# Mutational analysis of a nanobody designed against a MaoC-like domain-containing protein

Target, a MaoC-like domain-containing protein from Hyphomicrobiales: MSGAQTDLPVWVFDDFSPGQPLGNFAITLDDAHLDNWTAIYGERKSNESVPAGMLVAAMMEAYLNAAQPRPPGNIHASQKLVFGRSVKAGDKLEAQVSCLSKERRKERGWVTFGVVLSVEGQDVLNGEIRTIWAR

Starting nanobody (VHH), numbered sequentially along the chain: QVQLVESGGGLVQAGGSLRLSCAASGSISNFPYMGWYRQAPGKQREVVATSTGPSRTKYADSVKGRFTISRDNDKNTVDLQMNNLKPEDTADYYCRAVRIDWSGTEPDYWGQGTQVTVSS

All structures and effects on binding were predicted computationally rather than measured.

(1) Computationally, the binder carrying N30G bound less favorably than the starting design. In CDR1, Asn30 had hydrogen-bonded to the backbone of Ala26, on a target strand. With glycine, the complex could not be placed reliably. The side chain may have helped to anchor this particular binding arrangement, and the starting sequence remained the working design.

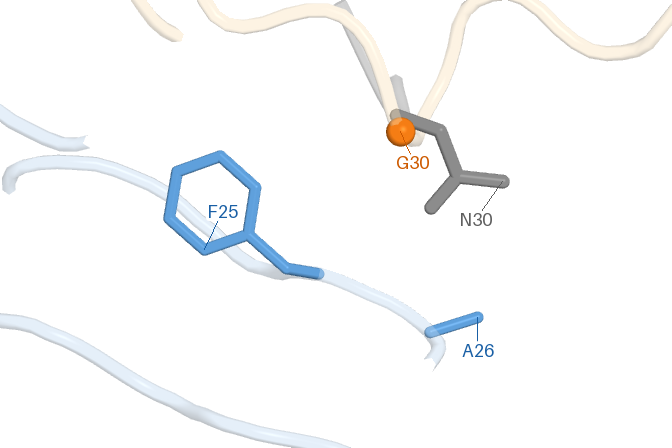
The N30G site with target Phe25 and Ala26; in all close-ups the old side chain is gray, the new one orange and target residues blue. Here and below, any dashes link polar atoms that lie close in one sampled model; only those that persist from model to model count as bonds in the text.

(2) The CDR2 mutation K58F left predicted binding about level with the working design. Lys58 had rested against target Pro9, and phenylalanine reached both Pro9 and Leu8. An aromatic ring suits these nonpolar loop residues, but the wider contact brought no clear benefit, and Lys58 was retained.

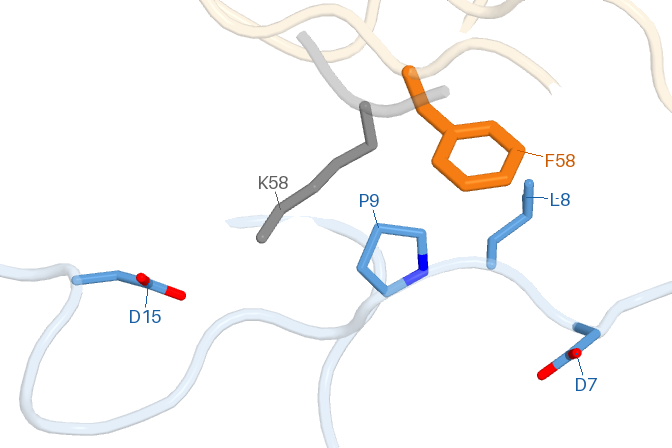
The K58F site with target Asp7, Leu8, Pro9 and Asp15.

(3) For the I100S variant, binding was expected to be weaker than that of the working design. Ile100, in CDR3, had packed against Leu64 of a target helix while its backbone hydrogen-bonded to Asn65. The variant gave no dependable model of the complex. Small, polar serine probably could not cover the leucine surface, and the mutation was discarded.

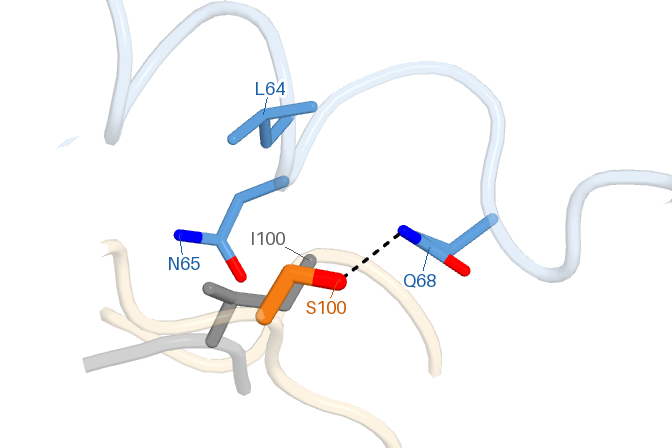
The I100S site with target Leu64, Asn65 and Gln68.

(4) In the model, the binder carrying P107L bound far more favorably than the working design. Neither residue at this CDR3 position touched the target consistently, but the nanobody shifted on its surface. Binder Asn30 gained a hydrogen bond to the backbone of target Asn24 and packing against Phe25, and binder Thr52 gained a hydrogen bond to the backbone of target Gln68. Binder Pro32, Pro54 and Lys58 lost their packing against target Phe25, Leu22 and Pro9, respectively. Removing proline's backbone constraint may have let CDR3 settle differently. This variant became the working design.

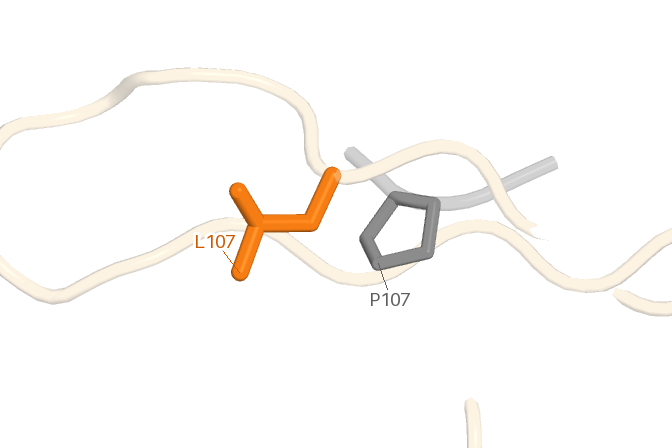
The P107L site, with no target residue near enough to be drawn.

(5) The CDR1 mutation P32I greatly worsened predicted binding. Pro32 had lain against target Asn65, whereas with isoleucine no binding orientation could be assigned with confidence. The compact proline ring may have both shaped the loop and fitted a space unsuited to a branched side chain. Pro32 was kept.

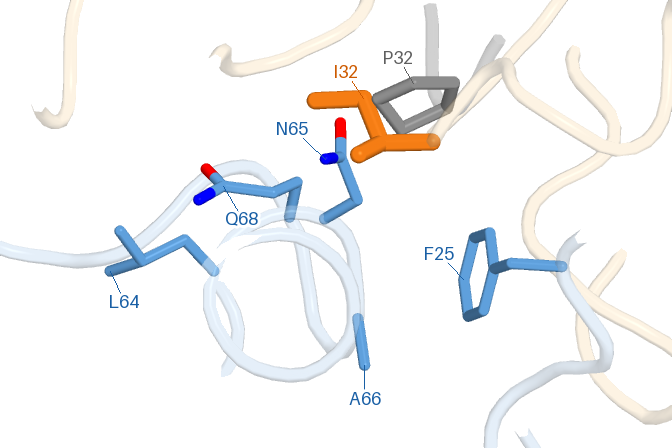
The P32I site with target Phe25, Leu64, Asn65, Ala66 and Gln68.

(6) For the T52I variant, expected binding was on par with that of the working design. Thr52, in CDR2, had packed against target Leu8, Gln68 and Pro69 and hydrogen-bonded to the Gln68 backbone. Isoleucine, similarly branched but lacking a hydroxyl, retained only Leu8 and Pro69. Elsewhere, binder Asn30 exchanged its contacts with target Asn24 and Phe25 for a hydrogen bond to the Ala26 backbone, and binder Lys58 bonded to the backbone of target Asp7. The threonine's hydrogen bond thus appeared replaceable, though the mutation was not adopted.

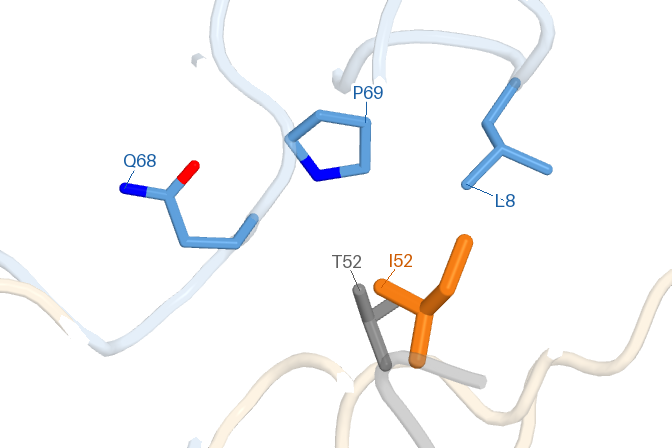
The T52I site with target Leu8, Gln68 and Pro69.

(7) Computationally, the binder carrying S29A bound comparably to the working design. Both serine and alanine at this CDR1 position only grazed target Ala26, suggesting that the hydroxyl contributed little. Ser29 stayed in place.

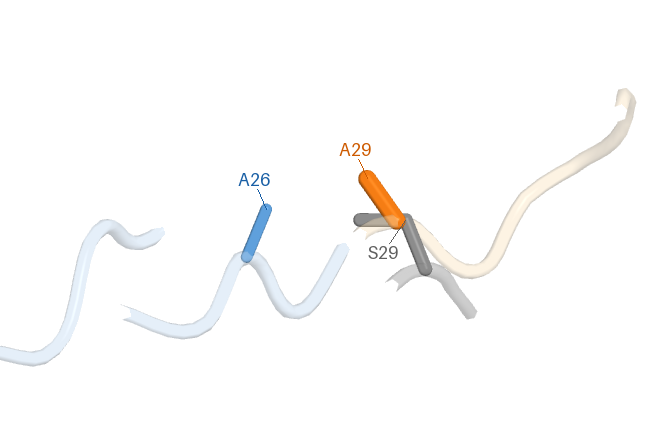
The S29A site with target Ala26.

(8) The CDR1 mutation I28H improved predicted binding. Ile28 had made marginal contact with target Ala26, His33 and Glu61, and histidine made similarly light contact with Ile27, His33 and Glu61. Further away, binder Arg56 gained packing against target Pro9, the backbone of binder Trp102 hydrogen-bonded to target Glu61, and binder Glu106 bonded to the backbone of target Met1. A polar ring may suit the neighboring histidine and glutamate better than isoleucine does, although the local contacts did not establish this. I28H joined P107L in the working design.

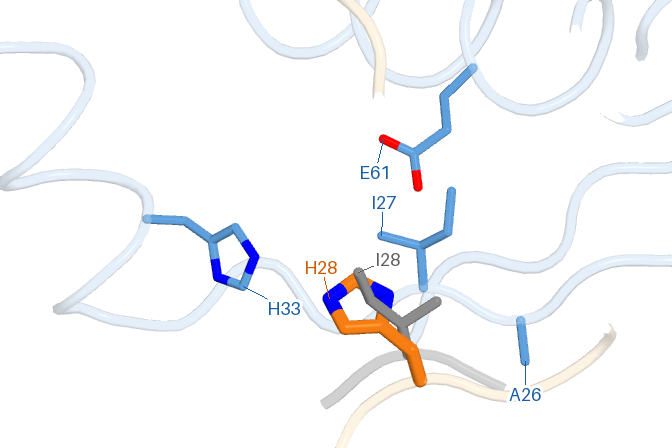
The I28H site with target Ala26, Ile27, His33 and Glu61.

(9) For the G104A variant, binding was expected to be weaker than that of the working design. This CDR3 position brushed target Leu64 before and after mutation. Binder Lys58 gained a hydrogen bond to the backbone of target Asp7, while the contacts of binder Arg56 with target Pro9 and of binder Glu106 with target Met1 disappeared. The loop may have needed a backbone conformation more accessible to glycine, and Gly104 was retained.

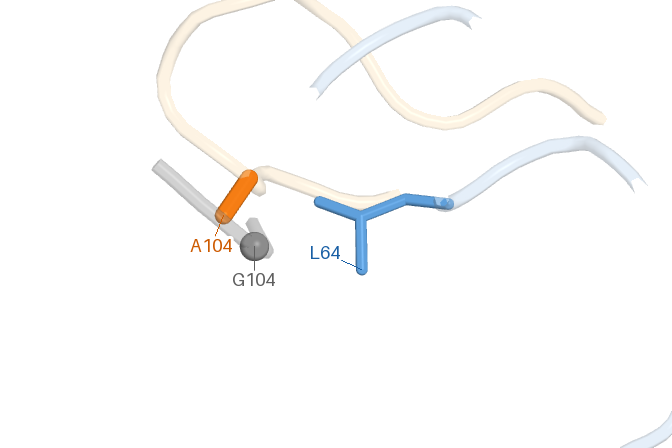
The G104A site with target Leu64.

(10) In the model, the binder carrying T52R bound less favorably than the working design. Arginine still packed against target Leu8 and Gln68, but lost Pro69 and the hydrogen bond to the Gln68 backbone. CDR1 also rearranged: binder His28 gained contacts with target Thr28 and His33, and binder Ser29 with target Ile27, while binder Asn30 left target Asn24 and Phe25, and binder Pro32 left target Gln68. Because isoleucine had been tolerated without the hydrogen bond, arginine's length or charge was the likelier problem in this partly nonpolar site. The mutation was rejected.

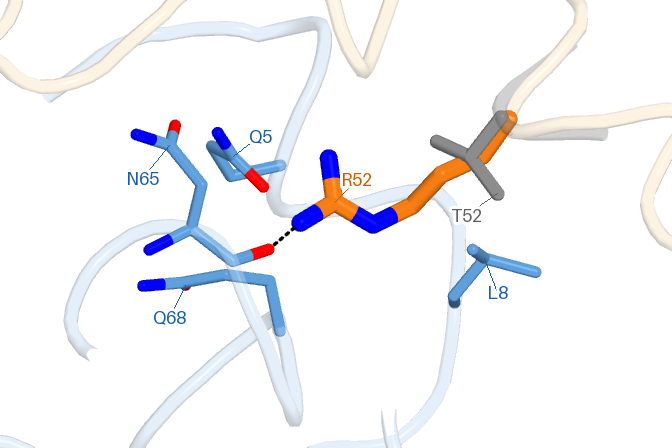
The T52R site, with the old binder overlaid on the new pose and target Gln5, Leu8, Asn65 and Gln68 drawn.

(11) The CDR1 mutation S29E worsened predicted binding. Like serine, glutamate scarcely reached target Ala26, but binder Arg56 lost its packing against target Pro9, and binder Trp102 lost its backbone hydrogen bond to target Glu61. Given that alanine had been tolerated, added bulk or a negative charge near the acidic target Glu61 may have been responsible. The working design was unchanged.

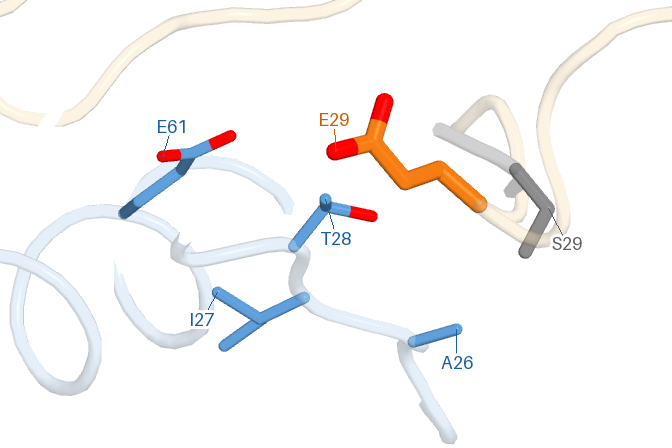
The S29E site with target Ala26, Ile27, Thr28 and Glu61.

(12) For the W102V variant, expected binding fell below that of the working design. Trp102, in CDR3, had packed against Ala57 and formed a backbone hydrogen bond to Glu61, both in a target helix. Valine preserved only the Ala57 contact, and binder Arg56 no longer packed against target Pro9. The smaller side chain probably filled this part of the surface less completely than the indole ring, so Trp102 was kept.

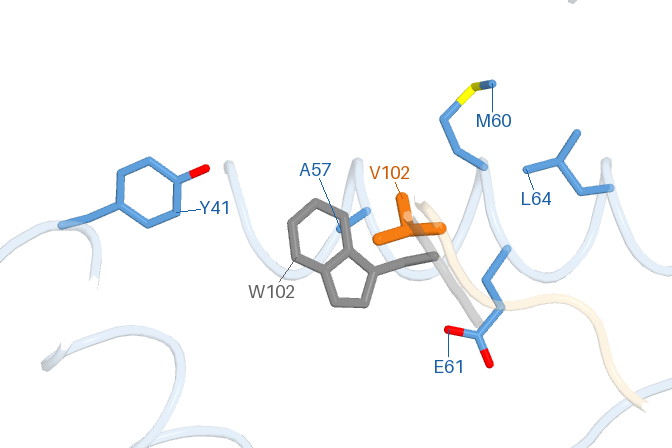
The W102V site with target Tyr41, Ala57, Met60, Glu61 and Leu64.

(13) Computationally, the binder carrying N30G, now combined with P107L and I28H, bound more favorably than the working design. Asn30 had hydrogen-bonded to the backbone of target Asn24 and packed against Phe25, and glycine only skimmed both. Binder Glu106 also lost its contacts with target Met1 and Ser2. These losses did not explain the gain, but glycine may have let CDR1 lie more comfortably along the target strand in the shifted pose. The contrast with variant 1 indicated that the effect depended on the rest of the binder. N30G entered the working design.

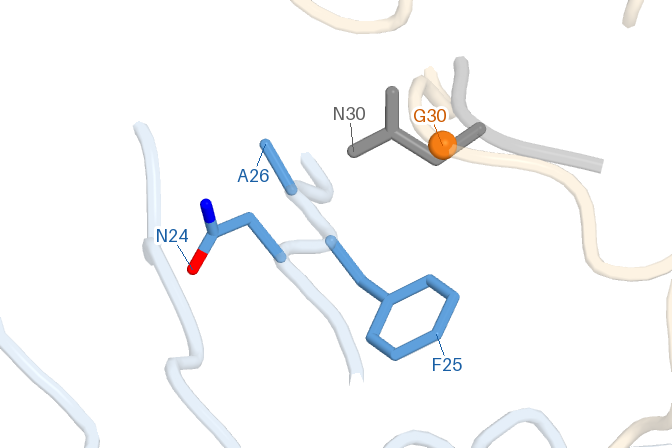
The N30G site with target Asn24, Phe25 and Ala26.

(14) The CDR2 mutation S51D greatly worsened predicted binding. Ser51 had lightly touched target Leu8, whereas aspartate made no consistent target contact. The adjacent binder Thr52 lost its packing against target Gln68 and Pro69, along with its hydrogen bond to Gln68. A larger, charged group beside this nonpolar patch may have displaced CDR2, and Ser51 was retained.

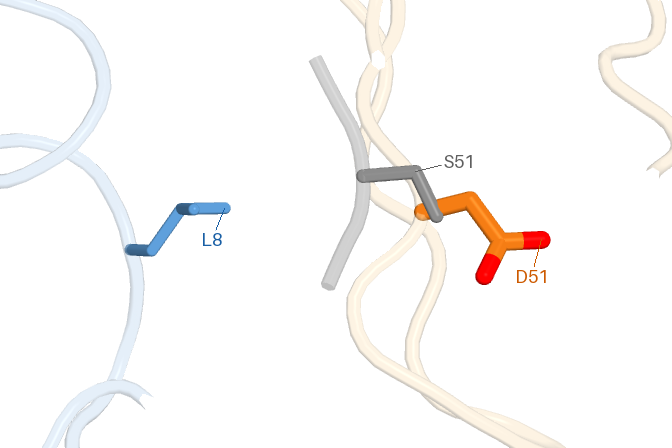
The S51D site with target Leu8.

(15) For the I100L variant, binding was expected to be on par with that of the working design. Leucine preserved the packing against target Leu64 and the backbone hydrogen bond to Asn65, giving up only isoleucine's contact with Gln68. Together with the serine result, this suggested that nonpolar bulk mattered more than exact branching. The mutation was not carried forward.

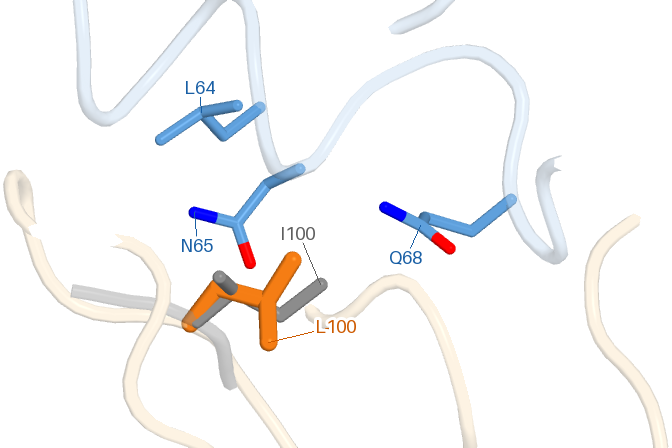
The I100L site with target Leu64, Asn65 and Gln68.

The best design carried I28H, N30G and P107L. It was predicted to bind far better than the starting nanobody, through a confidently modelled interface.

Final sequence: QVQLVESGGGLVQAGGSLRLSCAASGSHSGFPYMGWYRQAPGKQREVVATSTGPSRTKYADSVKGRFTISRDNDKNTVDLQMNNLKPEDTADYYCRAVRIDWSGTELDYWGQGTQVTVSS

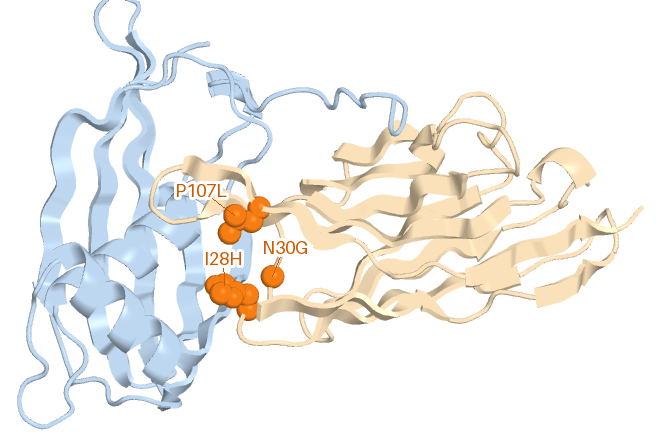
The final complex, with the target in pale blue, the binder in pale orange and side chains that differ from the start as orange spheres.

Overall, the predictions favored a CDR1 that lay along the target strand, with binder Ser27 and Ser29 forming backbone-to-backbone hydrogen bonds to target Thr28 and Ala26. This arrangement went with histidine at binder position 28, a small residue at 29, proline at 32 against target Asn65 and Gln68, and, in the improved background only, glycine at 30. In CDR2, the models favored serine at 51 and a compact, branched residue at 52 against target Leu8 and Pro69. In CDR3, they favored isoleucine or leucine at 100 over target Leu64, tryptophan at 102 against target Tyr41 and Ala57, glycine at 104, and leucine over proline at 107, which apparently acted indirectly. Binder Arg56 and Arg99 formed salt bridges with target Asp15 and Glu61 in both the starting and final models, although neither arginine was mutated. The predictions disfavored acidic residues at binder positions 29 and 51, arginine at 52, isoleucine at 32, alanine at 104, and smaller side chains at 100 and 102.